# Shaping a minibinder against a YhcH/YjgK/YiaL family protein

The starting design is a helical minibinder of 94 residues that rests its fifth helix against strands of the target, a YhcH/YjgK/YiaL family protein from Eubacteriales. Its first two helices and its tail make flanking contacts. All structures and binding effects here are computed, not measured.

Target sequence: MIYTDMEHLGRYRGITPALDTAIAYLLEHGLEGLTSGRNEVDGENVYINRFAYTTMPEAETAFEAHRLYADIHLLAEGEEYIGITPMERMTITGEDPATDGIDCTGETEALFPMEPGKVLIAFPEDAHRVKINRGGPCHVEKAVVKVRV

Starting binder: LYRELFKILRKGMSKEDLKEFLKELNEAMQEIDAGNREEAREEFIEYLRELAARETSPEVIAALQRLVRLFSEDPYGMDDFSSEVYQHPPLGYF

Backbone model:
Amino acid sequence: MIYTDMEHLGRYRGITPALDTAIAYLLEHGLEGLTSGRNEVDGENVYINRFAYTTMPEAETAFEAHRLYADIHLLAEGEEYIGITPMERMTITGEDPATDGIDCTGETEALFPMEPGKVLIAFPEDAHRVKINRGGPCHVEKAVVKVRV
Amino acid sequence: LYRELFKILRKGMSKEDLKEFLKELNEAMQEIDAGNREEAREEFIEYLRELAARETSPEVIAALQRLVRLFSEDPYGMDDFSSEVYQHPPLGYF
């Protein structure tokens, strides 16, 4: 996993071509002009999902992971924690290949504060749980960049 | 609830119908973003009714009819539904 910010995001170029494409897009455009739903960047290699939610207590959230895509998590508005635990410490409870989804359970190893300007990259080895309250229920405007690994 | 309803649709609809459904949802959400919430909501509800009328799976029809009811009763139900769809997007449908 990578926990960084928009100022330093360019440091992570050179990992894969798809991640380079995603980083270049974010450095040039930020989150400007994104609309609800899928936003095209580079076909199935890189696209951005834009949506919103209200945060909730950690116990009400669930861990998930992905096999085909890495996630880049960014907030346009609001605040949350994202919990991260290595997949090797998780118990897999379900899989849904059609959505590239893995459901899993386990203890939260680390909580990362998220707000506008923060960037979290979760790779397939990173189980993540989102929507966690920082200071109580909060409206979050979210972007998730899907990056083919 | 919404994640479960979408799972029923995804598993029960033809590939062609699911592609159309996701395209229509995206267009409706873009109209909502542009400030046209009531019109977009009403048009999407009517699309769901038309889709339910031509579907043959009882489980899909029931899920579509339930979405019609939920979106009719809650002006922001589509936002909640689309949030579940966009967090768990089906691969290869865009």

Residues belong to the binder unless marked as the target's. Each variant is compared with the parent sequence, the best design so far, and only an improvement replaces that parent.

## Helix 5 and its neighbours

D33 hydrogen-bonds to target S36, S83 contacts target F51 and A52, and Y86 lies against target S36, G37 and F51, with a backbone hydrogen bond to target N49. Does D33A+S83L+Y86W favour binding or disfavour it? The prediction strongly disfavours it, and no reliable pose emerges. Larger side chains may crowd the strand, while alanine cannot make aspartate's hydrogen bonds.

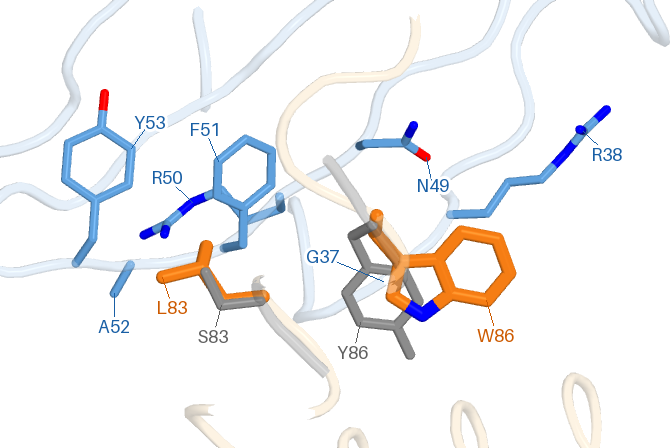
Y86W and S83L, overlaid on the parent's pose near target N49, F51 and A52, with old side chains gray, new ones orange and target residues blue. Only one of the repeated predictions is pictured each time, with dashes for its possible hydrogen bonds; the discussion ignores those that don't recur across predictions.

N26 grazes target G37 and R38, and P90 grazes target A98 and T99. What does N26Q+Y86R+P90E, which also replaces the tyrosine on target F51, do to binding? It severely impairs predicted binding, leaving the pose uncertain. Losing the ring is a plausible cause, though it is not isolated.

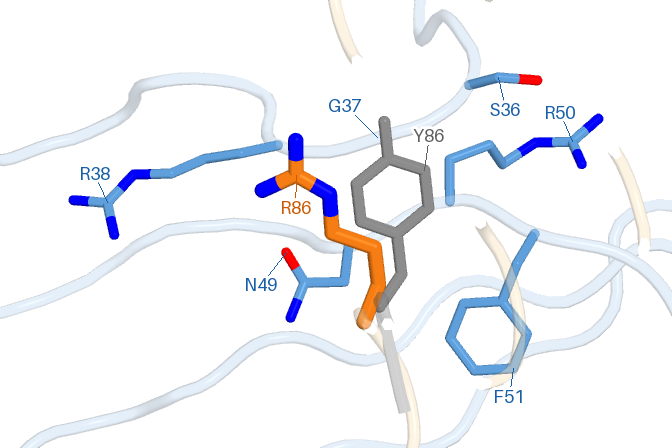
Y86R, overlaid on the parent's pose near target S36, G37 and F51.

P89 lightly touches the target around A98, while L91 packs against target A98, T99 and D100 and bonds backbone to backbone with that A98. What is the predicted effect of D33N+P89R+L91I, which also alters the partner of target S36? Negligible. I91 keeps leucine's contacts and N33 retains a hydrogen bond to target S36, which may explain the tolerance, although F94 leaves target R38.

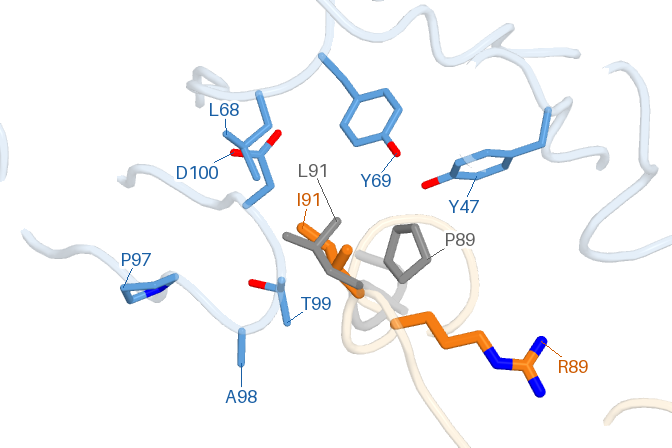
L91I and P89R near target A98, T99 and D100.

R10 forms a salt bridge with target D96 and rests on target T99, Q30 brushes target T35 and S36, and Q87 packs on target F51. Would R10H+Q30N+Q87N be worth keeping? No, predicted binding declines. N87 still meets target F51 and N30 bonds to the backbone of target S36, but D33 and Y86 each lose a contact with that serine. H10 leans on target A98 without the salt bridge, a likely cost of a shorter, mostly neutral side chain.

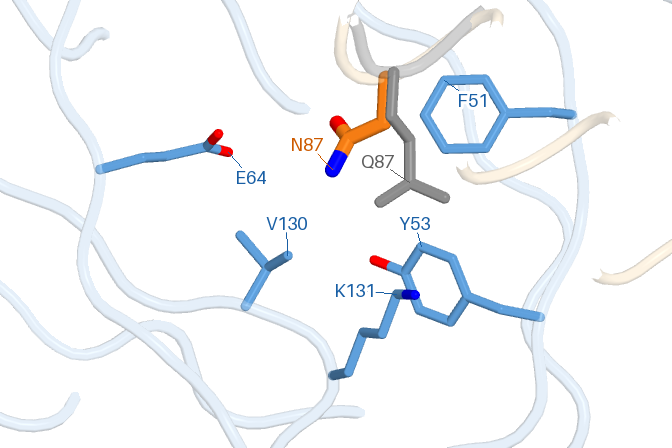
Q87N near target F51, Y53 and E64.

Q30 and Y86 both sit by target S36, and L91 against target A98. Does binding go down after Q30S+Y86E+L91F? Yes, it is predicted to fall steeply, with no dependable pose. Glutamate is probably a poor substitute for a ring against target F51, though the other mutations may contribute.

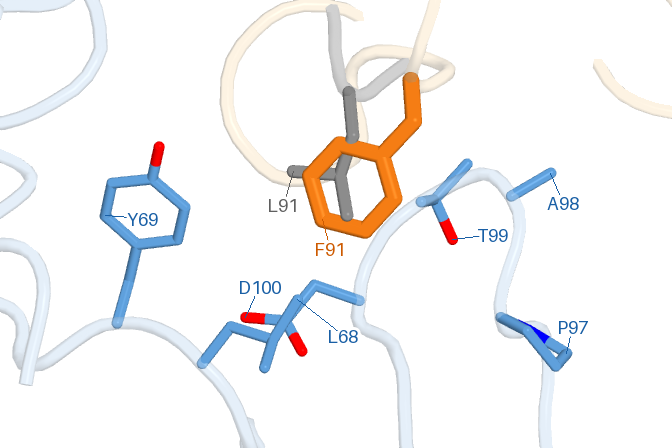
L91F near target A98, T99 and D100.

## Helix 2 and the tail

N26 skims target G37 and R38, while D33 bonds to target S36. Does N26Y+D33T favour binding or disfavour it? The model disfavours it. Y26 settles against target S36, but Y86 loses that contact and T33 has no steady partner. The new packing apparently cannot make up for the lost hydrogen bonds.

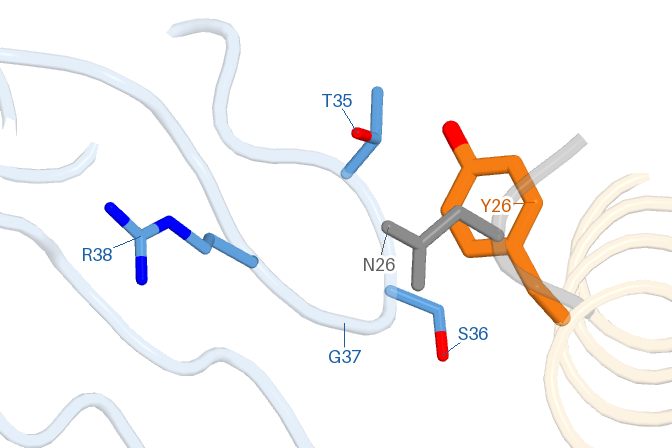
N26Y near target S36, G37 and R38.

P89 makes only glancing contacts, whereas L91 packs along target A98 to D100. What does P89A+L91E do to binding? It enhances predicted binding, and this variant becomes the parent sequence. E91 keeps the backbone bond to target A98 but gives up the packing and sits near the like charge of target E44. These contacts do not explain the gain; removing the proline may let the tail settle.

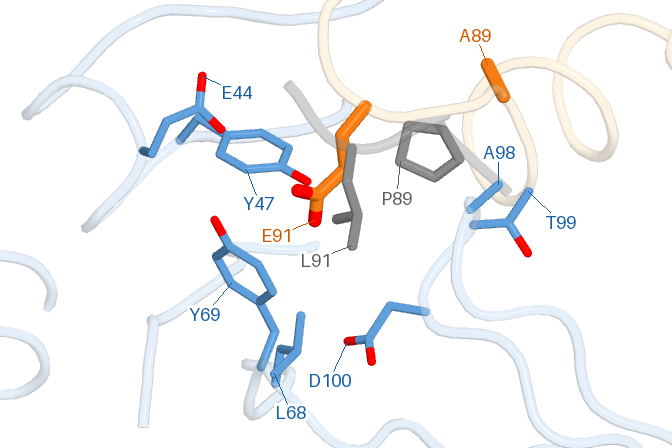
L91E and P89A near target E44, A98 and T99.

L22 and A53 have no steady contact with the target, and E91 lies near target E44. What does the prediction give for L22I+A53E+E91R? Improvement, so all three mutations carry forward. R91 keeps the backbone bond, and F94 gains packing on target G37. Relief of charge repulsion is a likely reason, though the other two mutations could act indirectly.

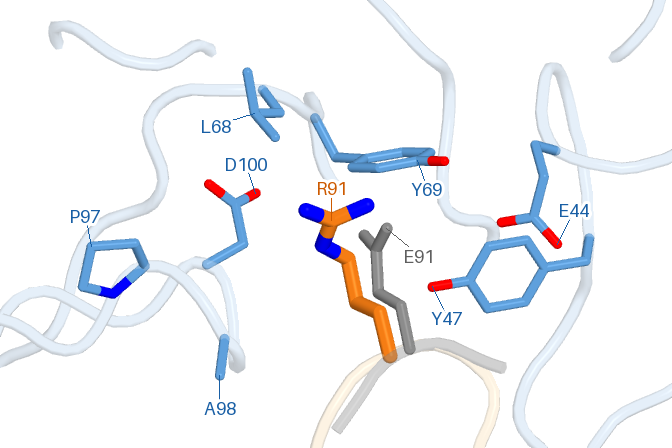
E91R near target E44, A98 and D100.

Q87 rests on target F51, and A89 brushes target A98 and T99. Would Q87K+A89L be worth keeping? No, predicted binding declines sharply. K87 stays on target F51 and adds a salt bridge to target E64, while L89 remains peripheral. However, Q30 loses a backbone bond to target S36 that the parent has, and F94 leaves target G37, so the new bridge may come at the price of a shifted fit.

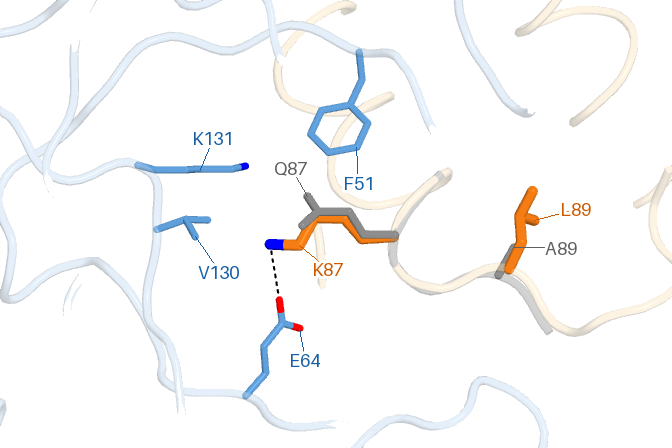
Q87K and A89L, with target F51, E64 and K131.

In this parent, S83 packs on target F51 and Y53 and hydrogen-bonds to target K131, while R91 holds the backbone of target A98. Does binding go down after S83A+R91P? Yes, a large drop is predicted. A83 keeps the packing, but both hydrogen bonds vanish: alanine has no hydroxyl and proline no backbone NH. Either loss could be responsible. P90 gains contact with target T99, and F94 slips off target G37.

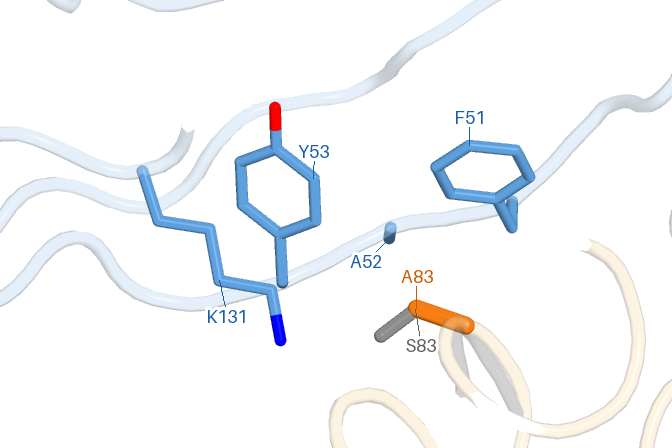
S83A near target F51, Y53 and K131.

N26 grazes target S36 and G37, and F94 packs on target G37 and R38. Does N26T+F94Q favour binding or disfavour it? The prediction favours it, and the variant becomes the parent sequence. T26 stays marginal, while Q94 keeps contact with target R38 and hydrogen-bonds to its backbone. An amide may suit this strand better than a ring, though T26 could share the credit.

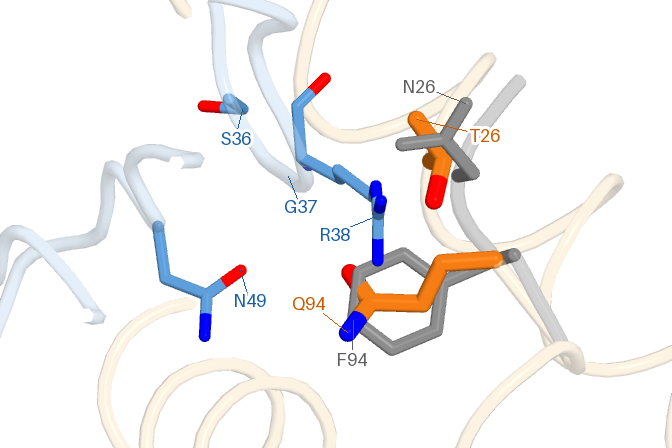
F94Q and N26T near target S36, G37 and R38.

## Polar contacts around helix 5

E84 forms a salt bridge with target K131, and H88 hydrogen-bonds to target E64. What does E84Q+H88Y do to binding? It greatly impairs predicted binding. Both new residues merely skim those partners. In helix 1, R3 and K7 lose their salt bridges to target E64 and D103, and R10 leaves target T99, suggesting that these polar contacts support one another.

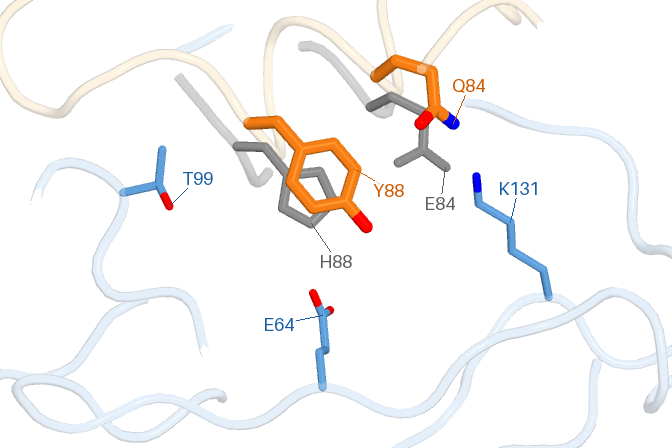
H88Y and E84Q near target E64, T99 and K131.

R10 pairs with target D96, and D79 rests on target A52. What is the expected consequence of R10H+D79R? Decline, and a large one. R79 reaches target H139 and forms a salt bridge with target E141, and P90 meets target T99, but H10 hardly touches its partners. As with the earlier R10H, losing the bridge to target D96 probably contributes.

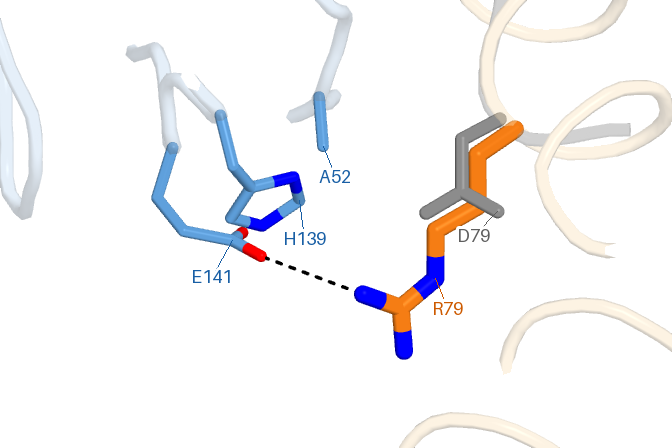
D79R near target A52, H139 and E141.

D33 bonds to target S36, and D79 packs on target A52. Would D33L+D79H be worth keeping? No, predicted binding is far weaker. H79 preserves the packing, but L33 cannot make aspartate's hydrogen bonds, and Q30 also lets go of target S36. This points toward position 33 without isolating it.

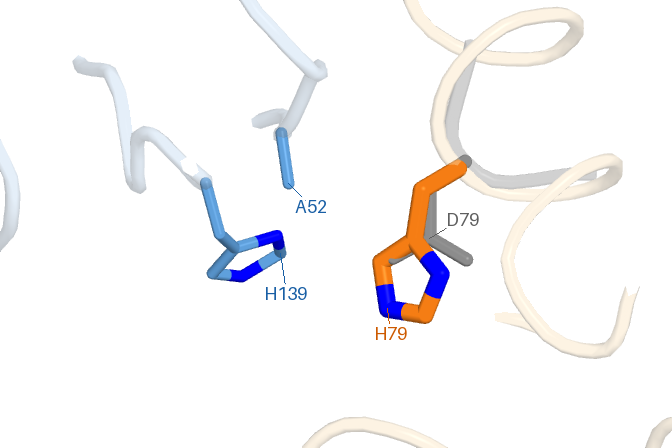
D79H near target A52 and H139.

D33 holds target S36, Y86 covers target G37 and F51, and H88 bonds to target E64. Does binding go down after D33Y+Y86K+H88R? Yes, drastically in the prediction, which finds no convincing pose. With several anchors altered together, the cause cannot be assigned to one.

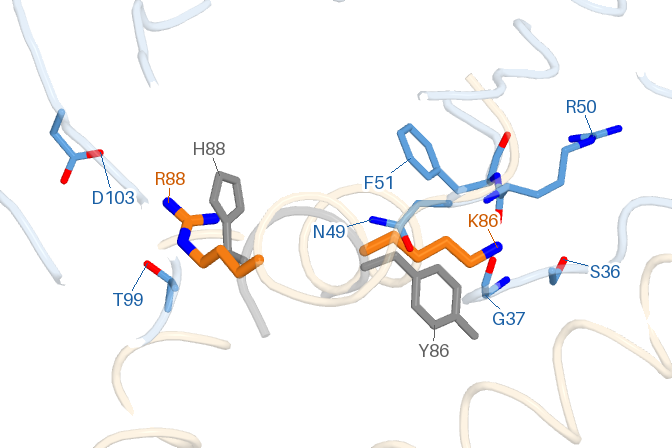
Y86K and H88R, overlaid on the parent's pose near target F51, T99 and D103.

D33 bonds to target S36, and E84 pairs with target K131. Does D33N+E84G favour binding or disfavour it? The model strongly disfavours it, and the pose is unresolved. D33N was tolerated in an earlier variant, so suspicion falls on glycine, which removes the charge and tends to loosen helices.

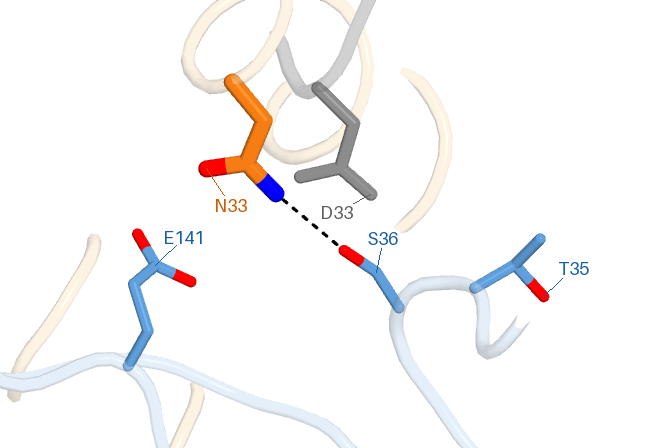
D33N near target T35, S36 and E141.

## The assembled interface

The best design carries L22I+N26T+A53E+P89A+L91R+F94Q. It is predicted to bind far better than the start, with a confidently modelled interface.

Final binder: LYRELFKILRKGMSKEDLKEFIKELTEAMQEIDAGNREEAREEFIEYLRELAERETSPEVIAALQRLVRLFSEDPYGMDDFSSEVYQHAPRGYQ

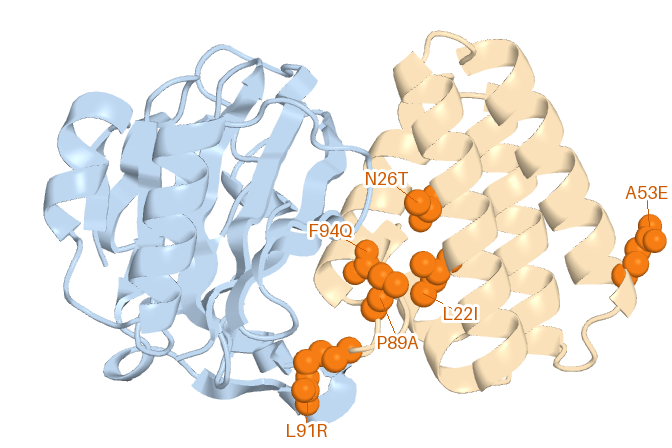
The final complex, with the target pale blue, the binder pale orange and side chains that differ from the start as orange spheres.

Every variant combines mutations, so preferences at single positions remain inferences. The predictions favour preserving helix 5: tyrosine at 86 against target S36, G37 and F51, glutamine at 87 on target F51, and a small hydroxyl at 83 near target K131. Every variant replacing Y86 loses a reliable pose.

Around this core, they favour an acid at 84 for target K131, histidine at 88 for target E64, and aspartate, or possibly asparagine, at 33 for target S36. Q30 also bonds to that serine, while D79 and D80 meet target A52 and T54. Helix 1 supplies positive charges, with R3, K7 and R10 facing target E64, D103 and D96.

The tail offers the most room for change. There the predictions favour alanine at 89, a residue at 91 that keeps the backbone bond to target A98 without repelling target E44, and an amide at 94 for target R38. They argue against proline at 91, glycine at 84, histidine at 10, a hydrophobic side chain at 33, and new salt bridges gained at the expense of established contacts.